The target is a tetratricopeptide repeat protein from Planctomycetaceae.

Target sequence: MTRREKLQQMLQDSPEDTFLLYGMAMDYASSQEWEPALATFDQVLSVDPGYVAAYFQKGQILARMDRIDDARSVLSEGIEVGRKVGEDHAVGEMTDFLQSL

Starting nanobody, numbered sequentially along the chain: QVQLVESGGGSVQAGGSLRLSCAASGKTSSIKLVGWFRQAPGKEREGVAALITGDGRTYYADSVKGRFTVSLDNAKNTVYLQMNSLKPEDTALYYCAAAKIDYGRGLYEVLYDYWGQGTQVTVSA

Predicted starting complex, target first:
């Protein structure tokens, strides 16, 4: 059984576990399956809009896909959320990445 | 490939402390996530602590929060687990694990690529 298949089974038992969803999205991203990765990060954010790391990951993927305007939009949203939840390190990382675009 | 070797296990009385070490060798620059797992007799292996090597984010199982601290010494390619206020239920074989991808909260063993052989921790009442 592949890692992805095992993660899928675990999600059947806990379909709104944002940590498992985040792991699944990162597995898609590691295989350069950008659209499923983005969709799975959207699932993370639908359950927990304060999951700051998901905004940063989406922004990086969108930039890799040459969707620069979309990357800027999601990074700006992530920065606003990160400030609200006190994730100062993540805010700094997203700000630096946004400025590099 | 990456090889992981745990050390520092032993026997202590409840309330005591131990520091486990996990020495990594091989292509260690590829490691993005490190974790500690444990398996008590008759139980499934469970995640204890995890650390993201790139930014130092850490995660802990609820049962060890405030008592255990995971840390990394990049110069020595060594991950530590400081275990304070030990309880008999902490008795287990402790494993170090590493992954090539930053999976976030790395308390799920499915996420890991490399495993050590384990070091025994025994906490007596």
């Amino acid at each position: 059984m592949t890692r992805r298949e095992k993660l899928q089974q675990m999600l059947q038992d806990s379909p709104e576990d944002t940590f498992l969803l985040y792991g699944m999205a990162m597995d898609y991203a590691s295989s350069q399956e950008w659209e499923p990765a983005l969709a799975t990060f959207d699932q993370v954010l639908s359950v927990d809009p304060g999951y700051v790391a998901a905004y940063f990951q989406k922004g990086q993927i969108l930039a890799r896909m040459d969707r620069i305007d979309d990357a800027r939009s999601v990074l700006s949203e992530g920065i606003e959320v990160g400030r609200k939840v006190g994730e100062d390190h993540a805010v700094g990382e997203m700000t630096d990445f946004l400025q590099s675009l | 490939q990456v090889q992981l070797v745990e050390s520092g296990g032993g026997s202590v009385q409840a309330g005591g402390s131990l520091r486990l070490s996990c020495a990594a060798s091989g292509k260690t620059s590829s490691i993005k996530l490190v974790g500690w797992f444990r398996q008590a007799p008759g139980k499934e292996r469970e995640g204890v602590a995890a650390l993201i090597t790139g930014d130092g984010r850490t995660y802990y199982a609820d049962s060890v929060k405030g008592r255990f601290t995971v840390s990394l010494d990049n110069a020595k390619n060594t991950v530590y687990l400081q275990m304070n206020s030990l309880k008999p239920e902490d008795t287990a074989l402790y494993y170090c694990a590493a992954a090539k991808i930053d999976y976030g909260r790395g308390l799920y063993e499915v996420l890991y690529d490399y495993w050590g052989q384990g070091t025994q921790v025994t906490v007596s009442a």

The structures and binding effects that follow may be plausible, but they are computed predictions and none is measured.

What happens when the nanobody takes D102E and Y108K together? Predicted binding is far weaker. In the starting design, Y108 of the CDR3 loop lies against target M10, F19 and L20 and hydrogen-bonds to target D17, while its loop neighbor D102 only grazes target Y22 and M26. The mutant has no reliable modelled position. A charged lysine probably suits that greasy patch poorly, though both replacements could contribute. The starting design remains the current lead.

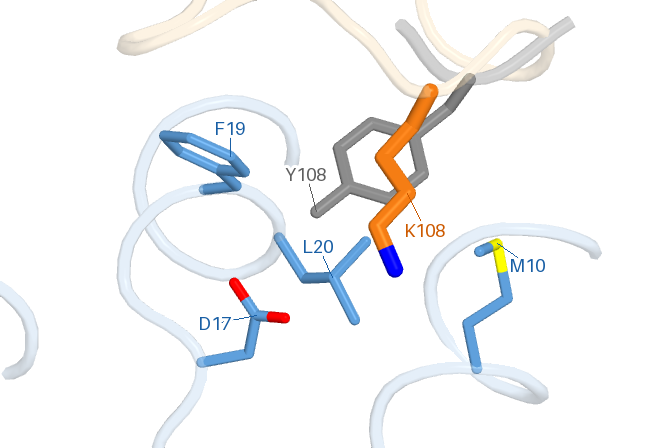
Y108K beside target M10, D17, F19 and L20, with the old side chain gray, the new one orange and target residues blue. In every panel, a dashed line is a polar contact in that particular model; the description keeps to bonds found in a majority of the models.

What about Y108F with Y112R? This mutant ranks far worse, and the model cannot place it with confidence. Phenylalanine keeps the ring but lacks the hydroxyl that can bond to target D17. Binder Y112 makes a backbone hydrogen bond to target R3, so an arginine there would bring like charges together. Either could explain the loss.

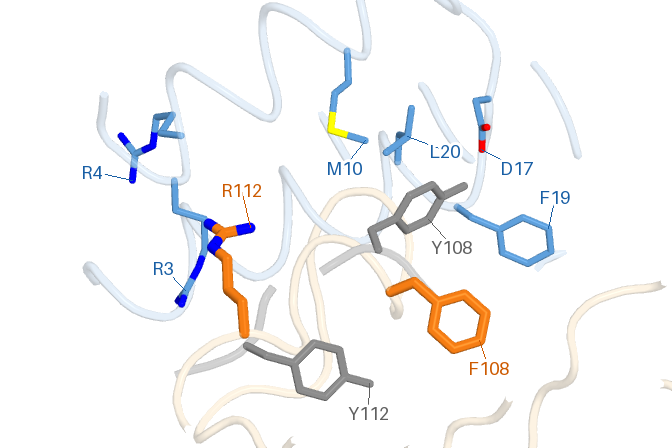
Y108F and Y112R laid onto the earlier pose, with target R3, R4, M10, D17, F19 and L20.

How does the nanobody respond to R57M and I101V? It is predicted to bind better. R57, in CDR2, only brushes target A53, and methionine there makes no lasting contact. In CDR3, I101 rests on target S30, whereas the smaller valine reaches both M26 and S30. A closer fit to that helix may help, but the replacements are not tested apart. Both carry forward into the current lead.

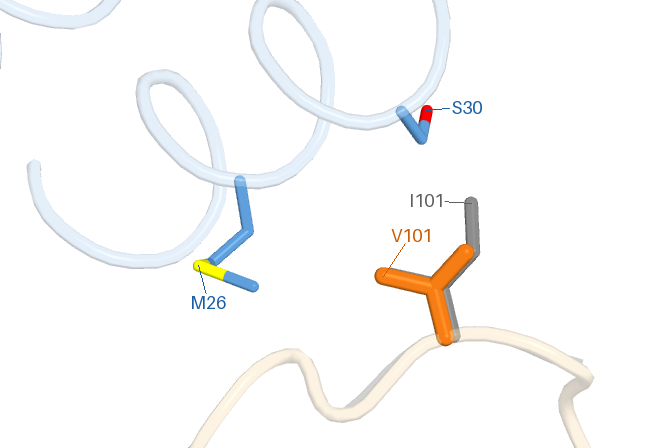
I101V with target M26 and S30.

What do Y108N and L111E do to this new lead? The pair is predicted to be very damaging, leaving no trustworthy pose. Binder Y108 had covered target M10 and L20 while bonding to D17, and binder L111 had leaned on target L7. A small amide and an acid are probably poor partners for these nonpolar side chains.

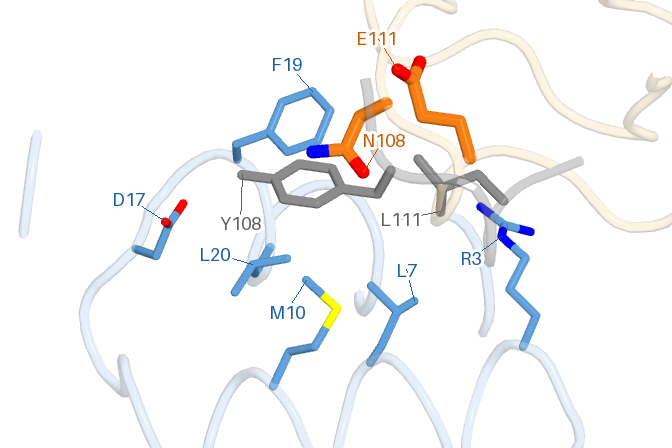
Y108N and L111E with target R3, L7, M10, D17, F19 and L20.

Suppose the replacements are Y112Q and D113Y instead? By the model, the mutant is much less likely to bind, and its placement is uncertain. In the current lead, Y112 hardly meets target R3, but D113 forms a salt bridge with it. Tyrosine cannot supply the negative charge, which makes the lost bridge the likelier cause.

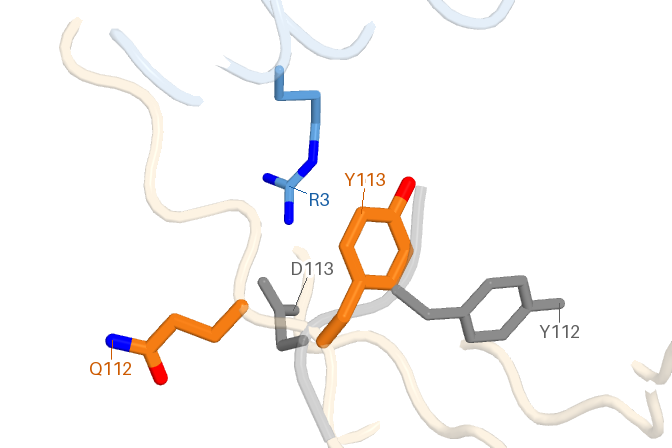
D113Y and Y112Q laid onto the earlier pose, with target R3.

How do Y103L and Y112D fare? They rank far worse, with no dependable complex. Binder Y103 lies across target R3, G23, M26 and D27 and hydrogen-bonds to R3 and D27. Glycine leaves a flat opening on a helix that a ring can cover, and branched leucine may fill it badly. Any attraction between the new binder D112 and target R3 is not enough to rescue the mutant.

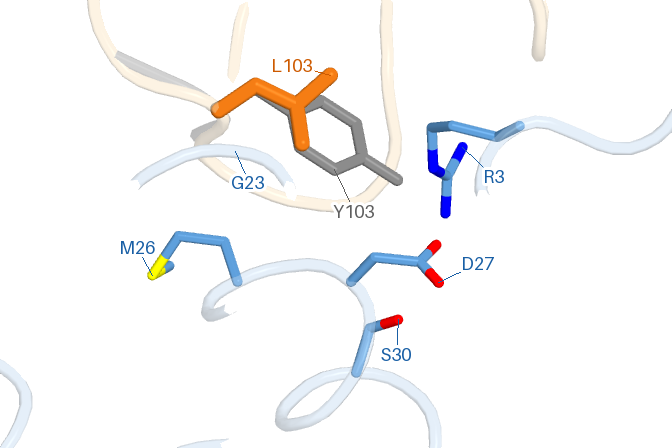
Y103L with target R3, G23, M26, D27 and S30.

What follows from D102Y and Y108M? Predicted binding is much weaker, and no convincing pose emerges. Methionine is greasy enough for target M10 and L20, but it gives up tyrosine's ring and its hydrogen bond to D17. Meanwhile, binder position 102 gains bulk where it had only skimmed target Y22 and M26.

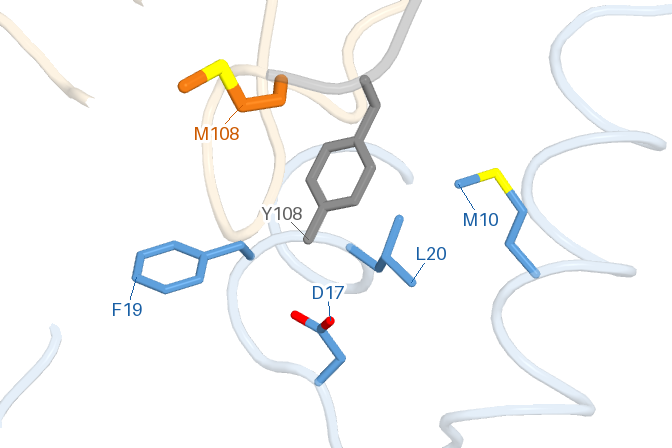
Y108M laid onto the earlier pose, with target M10, D17, F19 and L20.

And if Y108M is paired with D55Y? The mutant is predicted to bind worse than the current lead. In CDR2, D55 sits near the like charge of target E93, and tyrosine removes that pairing and rests on target H89. However, binder M108 keeps only target L20, losing M10 and D17, and binder L111 loses target L7. This suggests that Y108 also helps to seat the neighboring part of the loop.

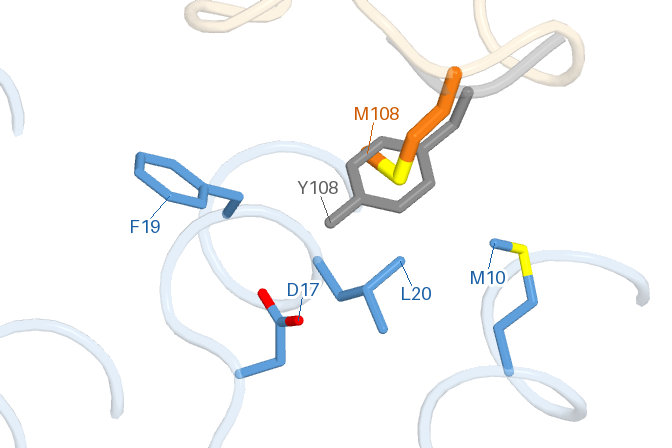
Y108M with target M10, D17, F19 and L20.

What comes of replacing two acids, with D55T and D102N? The pair is predicted to be tolerated, ranking about the same, and the current lead stays. Binder T55 just grazes target H89 and E93, and N102 skims target Y22 and M26 as the aspartate did. Neither charge seems essential, and relieving the apparent repulsion from E93 brings no evident gain.

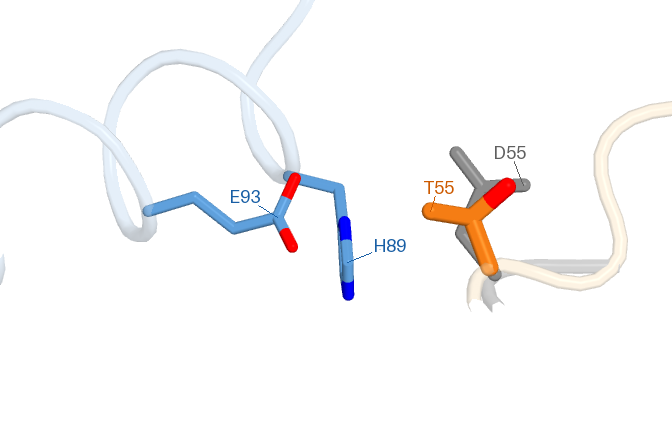
D55T with target H89 and E93.

Where do Y103E and R105Y leave the nanobody? Far less likely to bind, by the model, and without a settled position. Glutamate removes the ring over target G23 and M26 and would put a negative charge near D27. Binder R105 had rested against target F19, and what tyrosine does there cannot be told from this mutant.

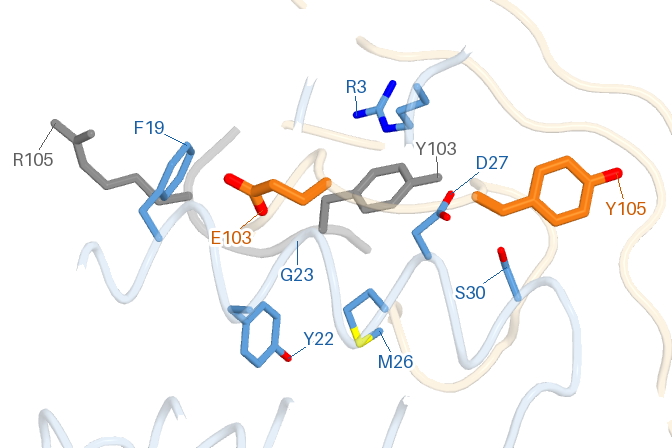
Y103E and R105Y with target R3, F19, Y22, G23, M26, D27 and S30.

What is the effect of G104V with V110W? It is predicted to be severely damaging. Binder V110 nestles among target R3, K6 and L7, with its backbone hydrogen-bonded to R3, and G104 lightly touches target Y22. The mutant gives no reliable pose. Tryptophan may be too large for valine's niche, and losing glycine may restrict the loop's shape.

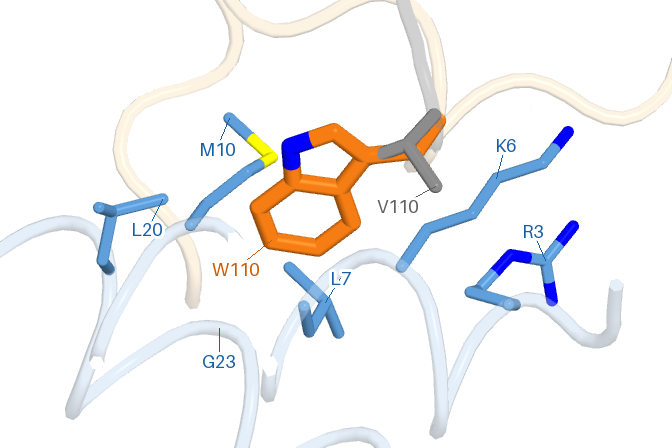
V110W laid onto the earlier pose, with target R3, K6, L7, M10, L20 and G23.

How does Y103L do alongside V110D? Predicted binding is again far weaker, with no secure placement. The ring over target G23 and M26 is gone, and an acid replaces the valine beside target L7. Although target R3 and K6 are positive, valine probably uses their hydrocarbon stems, which would offer aspartate little.

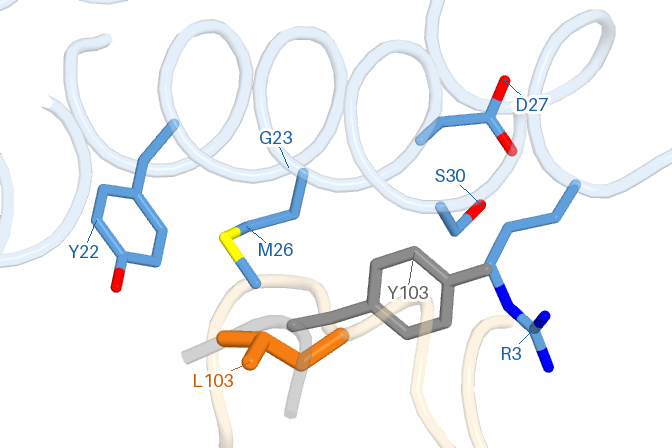
Y103L with target R3, Y22, G23, M26, D27 and S30.

What should we expect from G104Y and Y108F? The mutant ranks far worse, and its position is unresolved. A large ring replaces the binder glycine next to target Y22, and position 108 loses its hydroxyl for target D17. Both mutants containing Y108F fare badly, which hints that the hydroxyl matters, but each carries another plausible cause.

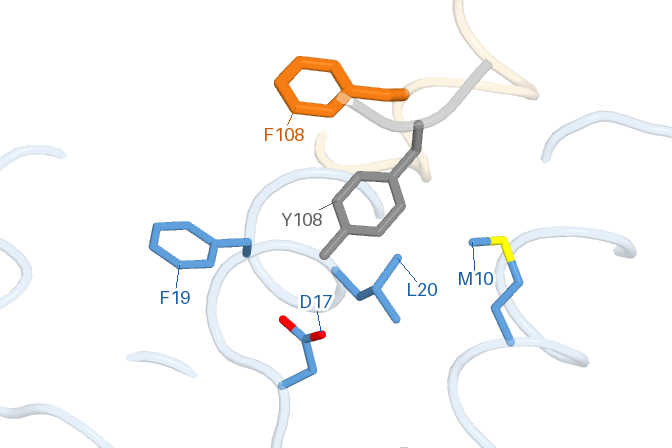
Y108F laid onto the earlier pose, with target M10, D17, F19 and L20.

What do Y103F and R105P bring? The nanobody is predicted to bind much worse. F103 still covers target R3, G23, M26 and D27, though without tyrosine's hydrogen bonds, and P105 still meets target F19. The missing bonds could matter, or proline could strain the CDR3 backbone. These contacts alone do not decide between the two.

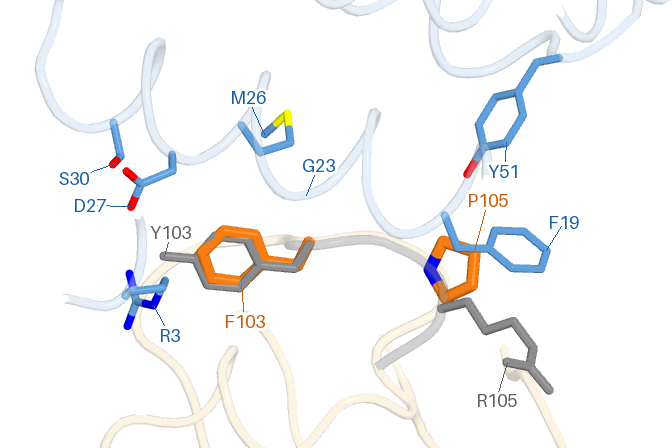
Y103F and R105P with target R3, F19, G23, M26, D27, S30 and Y51.

What if Y103F comes with L111F instead? The combination is predicted to be advantageous, and both replacements enter the current lead. F103 again keeps the ring contacts without the hydrogen bonds. Binder position 111 moves from target L7 to G23, and binder V110 gains target M10. Two rings around the glycine may make a more complete nonpolar seal. The hydroxyl at 103 is dispensable here, which casts suspicion on proline in the previous mutant.

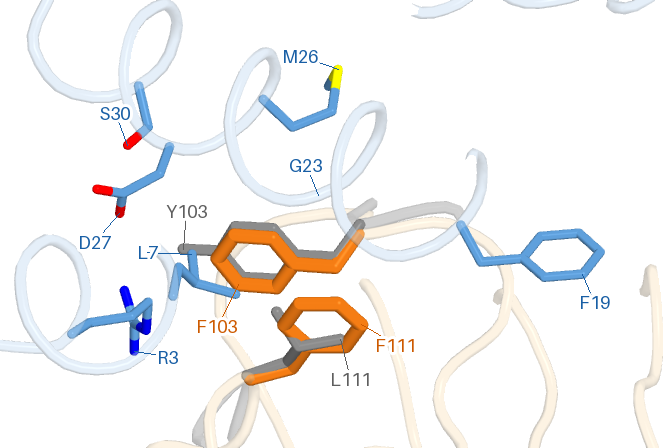
Y103F and L111F with target R3, L7, F19, G23, M26, D27 and S30.

How does this lead take V101L and R105P? It becomes less likely to bind, by the model. Leucine keeps target S30 but loses M26, resembling the original isoleucine, while proline keeps target F19. Both mutants with R105P lose ground, consistent with a backbone cost, though the larger side chain at 101 may share responsibility.

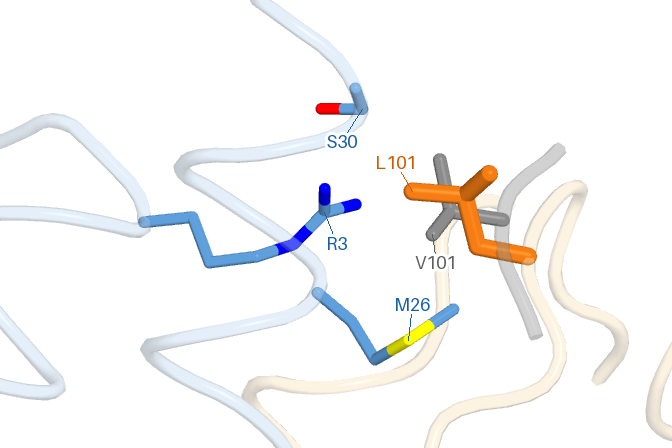
V101L with target R3, M26 and S30.

What happens with F103M and D113A? Predicted binding is far weaker, and the model finds no firm pose. Flexible methionine replaces the flat ring against target R3, G23, M26 and D27, and alanine cannot form the salt bridge to R3. Two likely anchors go at once, so their shares are unknown.

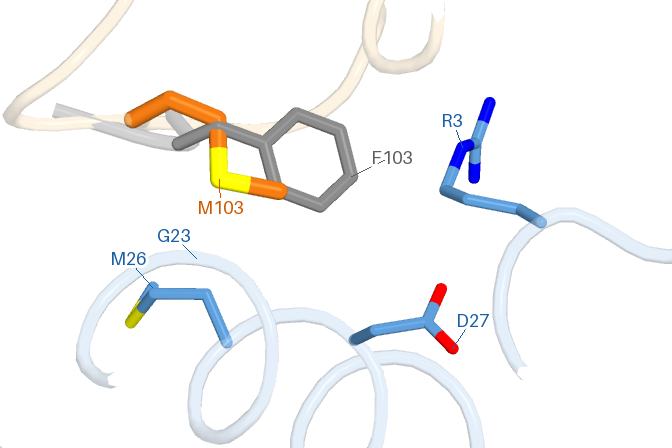
F103M laid onto the earlier pose, with target R3, G23, M26 and D27.

How about D102G with F111E? This mutant ranks far worse, and its contacts rearrange. G102 only brushes target M26, while E111 leaves target G23 for F19 and makes a backbone hydrogen bond to R3, as V101 now does too. Binder F103 slides from target R3 and D27 toward F19 and Y22, and binder R105 loses F19. The new bonds apparently cannot repay trading a ring for a charge on this surface, although glycine may also loosen the loop.

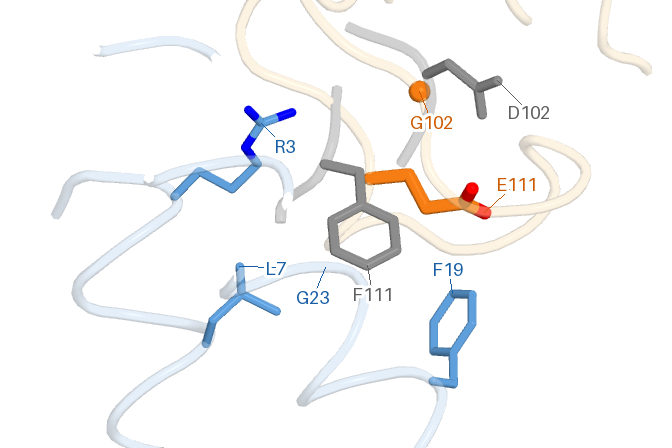
F111E and D102G with target R3, L7, F19 and G23.

What is the result of R105W and D113Q? The mutant is predicted to bind far worse and cannot be placed reliably. Tryptophan adds bulk where arginine lay against target F19, and neutral glutamine gives up the salt bridge to target R3. Every mutant that removes binder D113 fares this badly, though none removes it alone.

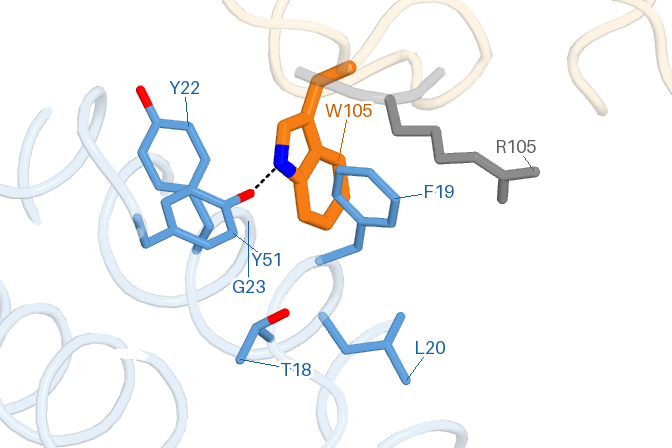
R105W with target T18, F19, L20, Y22, G23 and Y51.

The best design overall carries R57M, I101V, Y103F and L111F. It is predicted to bind far better than the starting nanobody, and its interface is modelled with confidence.

Its sequence is: QVQLVESGGGSVQAGGSLRLSCAASGKTSSIKLVGWFRQAPGKEREGVAALITGDGMTYYADSVKGRFTVSLDNAKNTVYLQMNSLKPEDTALYYCAAAKVDFGRGLYEVFYDYWGQGTQVTVSA

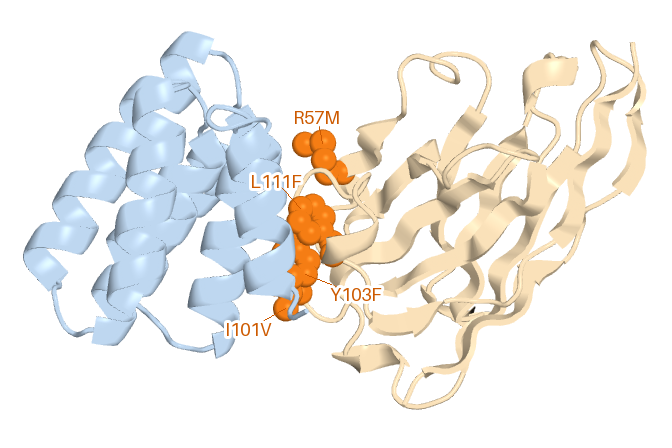
The whole final complex, with the target pale blue, the binder pale orange and the side chains that differ from the start as orange spheres.

So what does this target want from a binder? The predictions favor a CDR3 that covers a largely nonpolar helical surface and makes polar bonds at its edges. In the binder, that means an aromatic ring at 103 over target R3, G23, M26 and D27, and phenylalanine at 111 beside G23. Tyrosine at 108 covers target M10, F19 and L20 and bonds to D17. Compact valines suit 101, against target M26 and S30, and 110, against R3, K6, L7 and M10. Aspartate at 113 pairs with target R3, and arginine at 105 rests on F19.

Because the replacements come in pairs, the cautions are inferences. The predictions disfavor charges at 103, 108, 110 and 111, losing the ring at 103, the tyrosine at 108 or the acid at 113, adding bulk at 104 or 110, and proline at 105. Modest polar changes at 55 and 102 appear to matter little.